# Side-chain preferences at a nanobody interface with a LytTR-type protein

The target is an HTH LytTR-type domain-containing protein from Enterobacterales: MAESGFISLELSRSQAPVTISKTAILFAEADNDTPESTHLHCVGGITHTVNGVFNDIAELLPRFIKTHRRDNGQPAVAIHDWNVSYIEKGNDASAVVYFTESGSSITVRESYEDIIAKFHAL

The starting binder is a nanobody (VHH): QVQLVESGGALVQPGGSLRLSCAASGRTSDIDSMRWYRQAPGKEREWVAYISSRTGRTLYEDSVKGRFTISRDDARNTVYLQMNSLKPEDTAVYYCAALVWDDDSLFDYWGQGTQVTVSS

The site combines strands and loops. On one side, target loop residues R13 and S14 join strand residues L11, H39 and I46 to T49 in facing the binder's CDR1 and CDR3. The target loop from D31 to T34 meets CDR2, while the stretch from R69 to Q74 lies toward the binder's framework residue W47. Residues are numbered sequentially along each chain, without an antibody numbering scheme. All complexes described here are computed models, and every outcome is a prediction drawn from them.

## CDR2 and the strand beside CDR3

The first trial combines Y50N and R54T in CDR2 and ranks far lower than the starting design, which remains the current lead. In that design, binder Y50 rests against target N32, while binder R54 forms a salt bridge with target D31, lies against D33 and hydrogen-bonds to T34. The variant cannot be placed reliably on the target. Losing an aromatic ring or losing a positive charge beside an acidic loop could each be responsible, and the paired edits do not distinguish them.

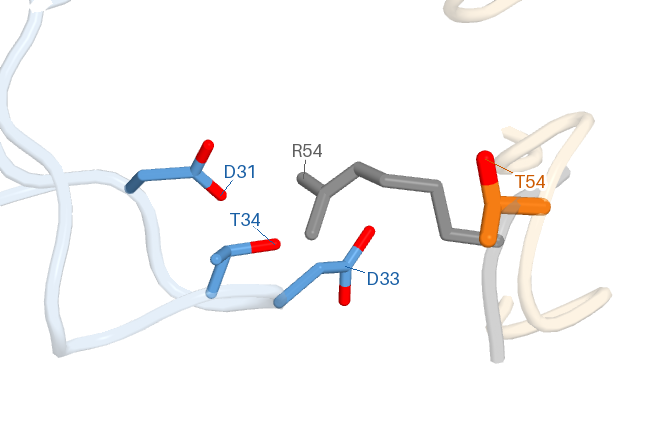
R54T is shown beside target D31, D33 and T34, with the old side chain gray, the new one orange and target residues blue. Here and below, any dashes link polar atoms that lie close in one sampled model; the text follows the consensus of the predictions, so the two can differ.

S105I, in CDR3, ranks better and gives a new current lead. The serine hydrogen-bonds to the backbone of target T47, whereas the isoleucine only grazes I46, T47 and H48. A hydrophobic, β-branched residue may suit a position alongside a strand, although such light contacts do not fully explain the gain.

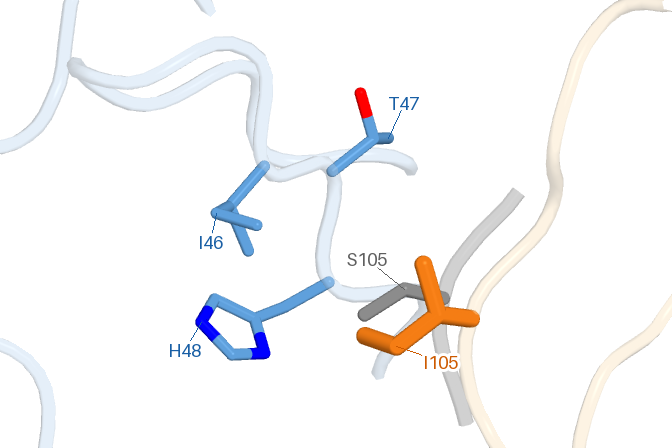
S105I is shown with target I46, T47 and H48.

With R57N in CDR2, the ranking is essentially unchanged, and the current lead keeps its arginine. A hydrogen bond to the backbone of target N32 gives way to slight contact with N32 and D33. Neither that bond nor the positive charge appears essential.

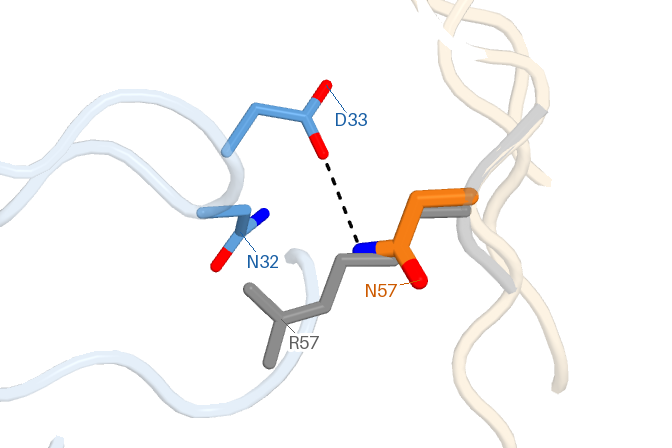
R57N is shown near target N32 and D33.

R57G, at the same position, ranks worse and is set aside. Glycine keeps no lasting contact with the target, and a new hydrogen bond from binder Y50 to target D33 does not compensate. Since asparagine is tolerated, the cost may come from removing the side chain altogether or from making the loop more flexible.

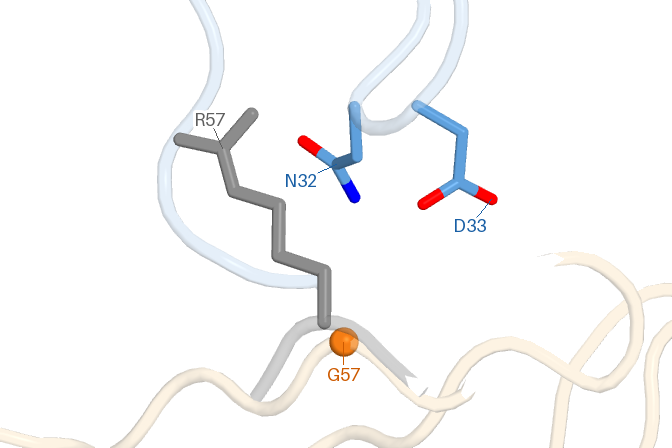
R57G is shown near target N32 and D33.

## The surface around target R13 and S14

The CDR3 edit W101D ranks far below the current lead. Tryptophan lies against target R13 and T49, but with aspartate the model finds no dependable binding arrangement. An acid could in principle pair with the arginine, so the result suggests that a broad packing surface matters more here than opposite charge.

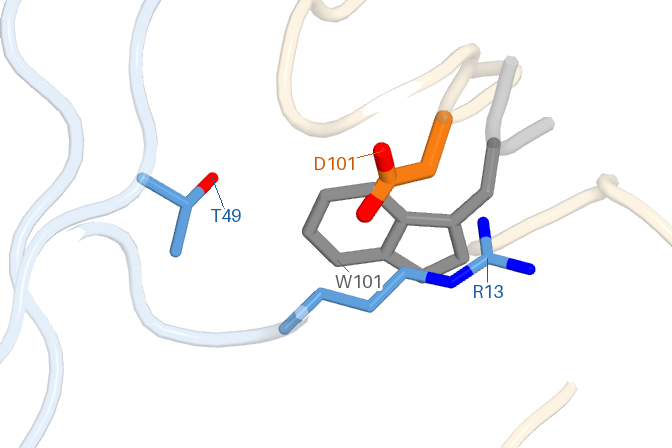
W101D appears with target R13 and T49.

W101Q also ranks far worse, and tryptophan stays. Glutamine is neutral and longer than aspartate, yet this complex is also uncertain. Negative charge alone is therefore unlikely to explain the previous result, since both edits remove the flat aromatic surface that meets target R13 and T49.

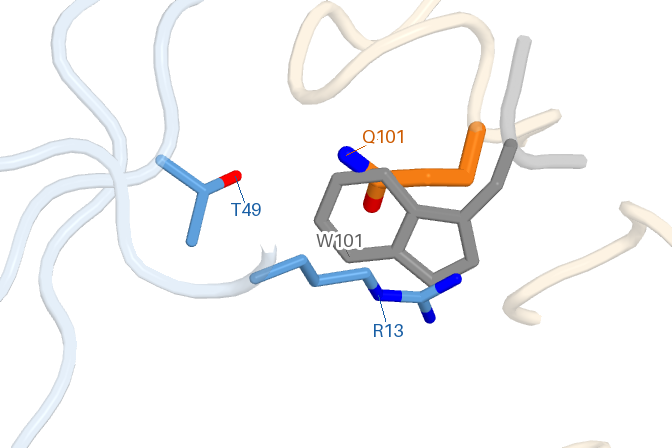
W101Q appears with target R13 and T49.

In CDR1, D30Y ranks lower than the current lead. The aspartate forms a salt bridge with target R13, which the tyrosine merely brushes. This position seems to favor charge pairing with the arginine over aromatic contact.

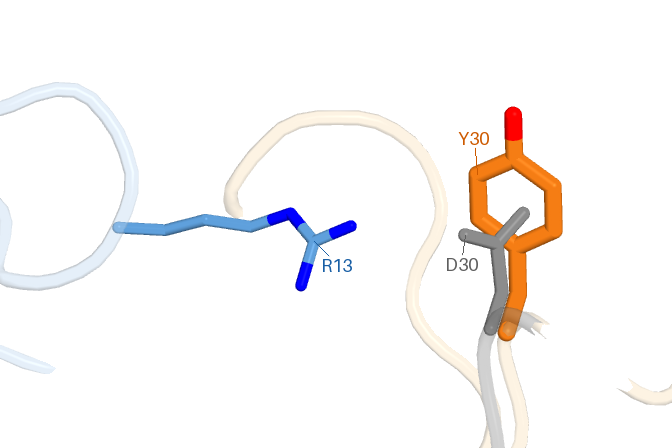
D30Y is drawn beside target R13.

D30G ranks far lower, so the aspartate is retained. Glycine loses the salt bridge and makes no persistent contact in its place, and the backbone hydrogen bond from binder D103 to target R13 also disappears. One reading is that binder D30 positions the arginine for CDR3, a role that tyrosine's light contact might partly fill and glycine cannot.

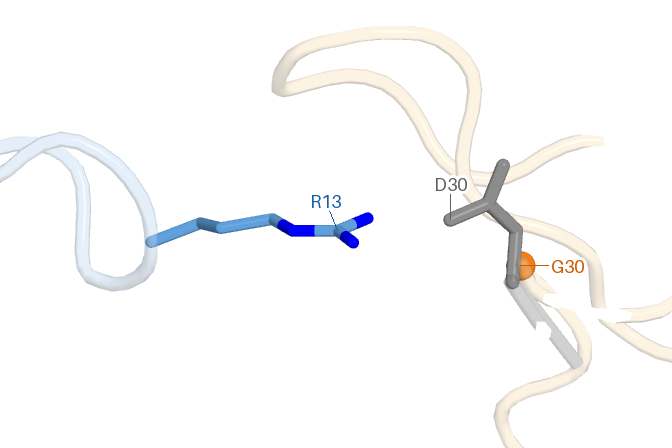
D30G is drawn beside target R13.

Back in CDR3, D104G ranks far worse than the current lead. The aspartate sits against target L11 and hydrogen-bonds to both the backbone and the side chain of target S14. The glycine variant has no trustworthy placement, plausibly because it lacks the side chain that ties CDR3 to this loop.

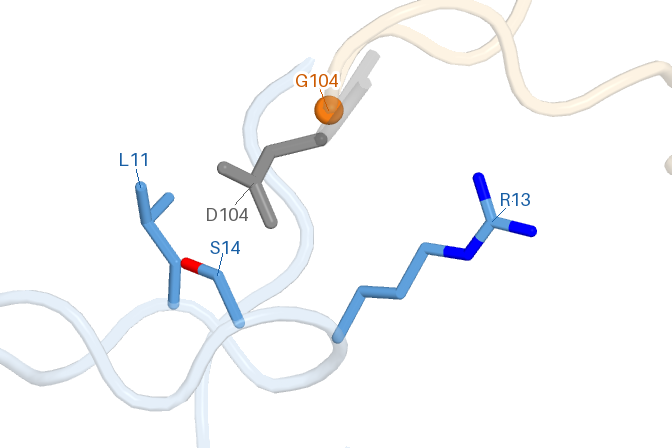
D104G, laid onto the earlier design's pose, is shown with target L11, R13 and S14.

A much lower ranking also follows D104Y. The contacts with target L11 and S14 give way to a model too uncertain to interpret. Tyrosine can form hydrogen bonds, but its hydroxyl lies much farther from the backbone than aspartate's oxygens and probably cannot reproduce their geometry.

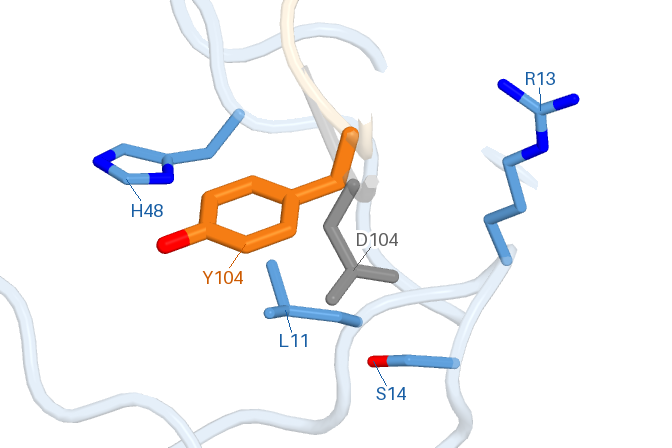
D104Y is shown among target L11, R13, S14 and H48.

D104F likewise ranks far lower, leaving S105I as the only edit carried forward so far. Phenylalanine might be expected to suit target L11, but its ring offers S14 no comparable hydrogen bonding, and no reliable complex emerges. Together, these substitutions suggest a need for a compact hydrogen-bond acceptor.

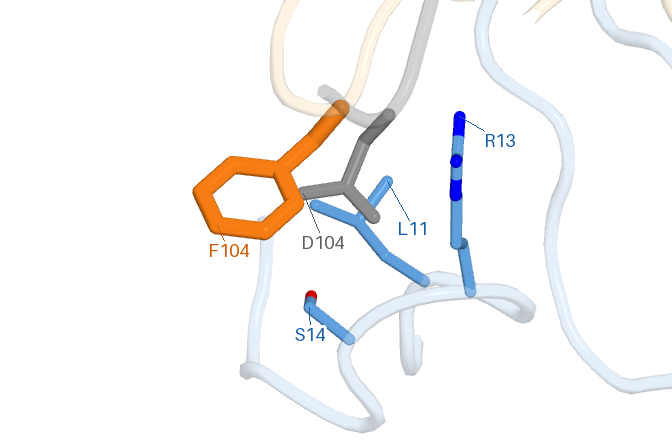
D104F is shown among target L11, R13 and S14.

## The target loops bearing D33 and N72

Pairing S52G in CDR2 with L99Y in CDR3 ranks higher, and both edits enter the current lead. Binder position 52 gives up its hydrogen bond to target D33 and keeps only marginal contact, while the backbones of binder R54 and T55 gain hydrogen bonds to D33. Glycine may let the loop settle around that carboxylate. Meanwhile, binder Y99 packs against target N72, which the leucine hardly reaches. Either change could account for the gain, as neither is tested alone.

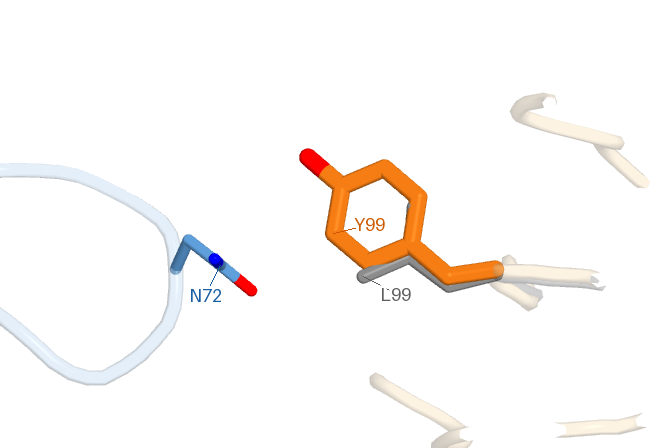
L99Y is shown next to target N72.

## CDR3 and the CDR2 contact with target N32

The CDR3 edits D103K and L106G together rank far worse and are not kept. In the current lead, binder D103 hydrogen-bonds through its backbone to target R13, and binder L106 lightly contacts target H39, T47 and T49. The variant's position on the target is unresolved. Lysine may repel the arginine, and glycine may loosen the loop or remove useful hydrophobic surface, but their effects cannot be separated.

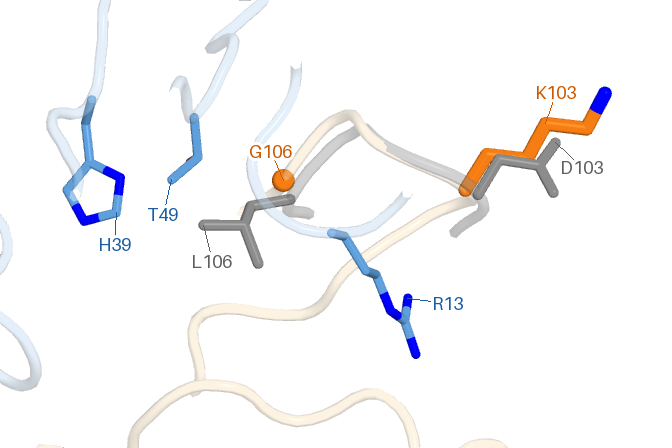
L106G and D103K are shown with target R13, H39 and T49.

Combining Y50H with D104S ranks far lower, so the current lead stands. The edits alter the ring that meets target N32 and the carboxylate that engages target S14, and the resulting model supports no firm contacts. The outcome fits the sensitivity of binder position 104, although histidine at position 50 may contribute.

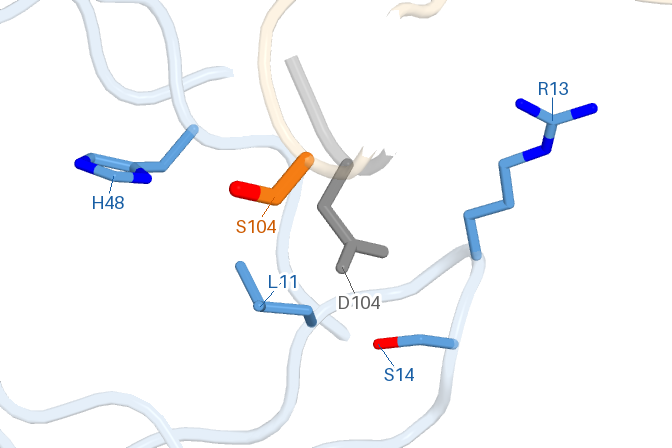
D104S, laid onto the earlier design's pose, is shown with target L11, R13, S14 and H48.

W101Y ranks better and is carried forward. Tyrosine preserves the packing against target R13 and T49 and adds a hydrogen bond to T49, while binder L106 now rests against target H39 and T47. The gain comes despite binder D32 approaching the like-charged target D31, and despite lost hydrogen bonds from binder R35 to target N72 and from the binder D103 backbone to target R13. Set beside aspartate and glutamine, this suggests that position 101 needs an aromatic ring, with tyrosine adding a useful polar group and perhaps letting CDR3 sit closer to the strands.

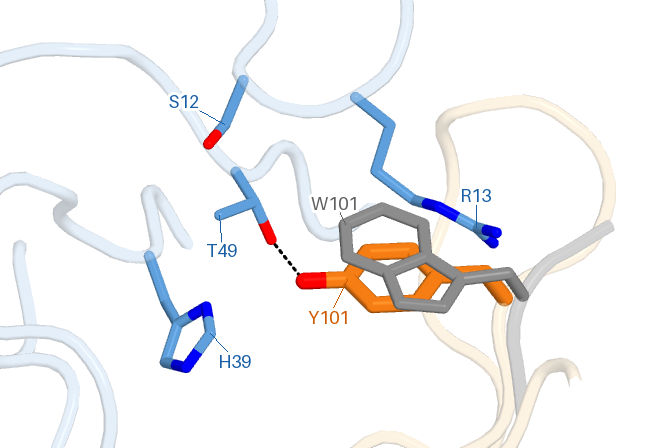
W101Y is shown with target S12, R13, H39 and T49.

## The interface as a whole

The best design overall carries S52G, L99Y, W101Y and S105I, ranks far higher than the start and has a confidently predicted interface. Its sequence is: QVQLVESGGALVQPGGSLRLSCAASGRTSDIDSMRWYRQAPGKEREWVAYIGSRTGRTLYEDSVKGRFTISRDDARNTVYLQMNSLKPEDTAVYYCAAYVYDDDILFDYWGQGTQVTVSS

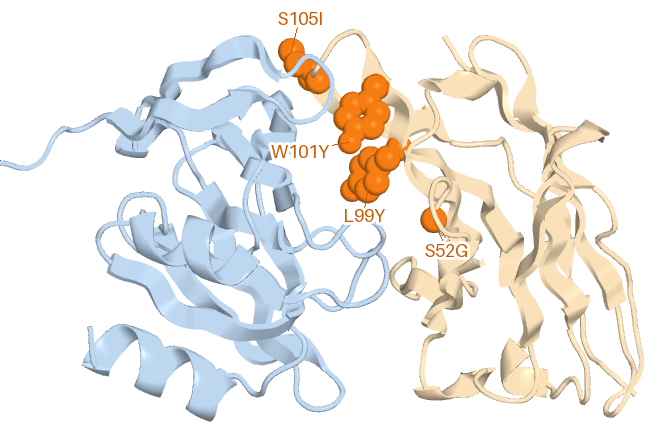
The whole final complex is shown with the target pale blue, the binder pale orange and side chains that differ from the start as orange spheres.

The predictions favor a binder that meets the target's R13 and S14 loop with complementary side chains: an acid at position 30 to pair with R13, an aromatic ring at 101 to cover R13 and T49, and aspartate at 104 to hydrogen-bond with S14. Tyrosine is the best residue tried at 101. Along the strands they favor hydrophobic residues. In the final model, binder I105 lies against target I46, and binder L106 contacts H39 and T47 while pairing backbone to backbone with T47.

Across the rest of the site, the favored design holds target D33 with the backbone of binder residues 53 to 55, sets binder Y50 and L59 against target N32, and lays binder W47 over target D71 to Q74. Binder G52 and Y99 are supported only as a pair, and position 57 accepts arginine or asparagine.

The predictions argue against glycine at binder positions 30, 57 and 104, aromatic replacements for the acids at 30 and 104, and nonaromatic polar residues at 101. The substitutions tried at binder positions 50, 54, 103 and 106 also warrant caution, although each ranks lower only in the company of another edit.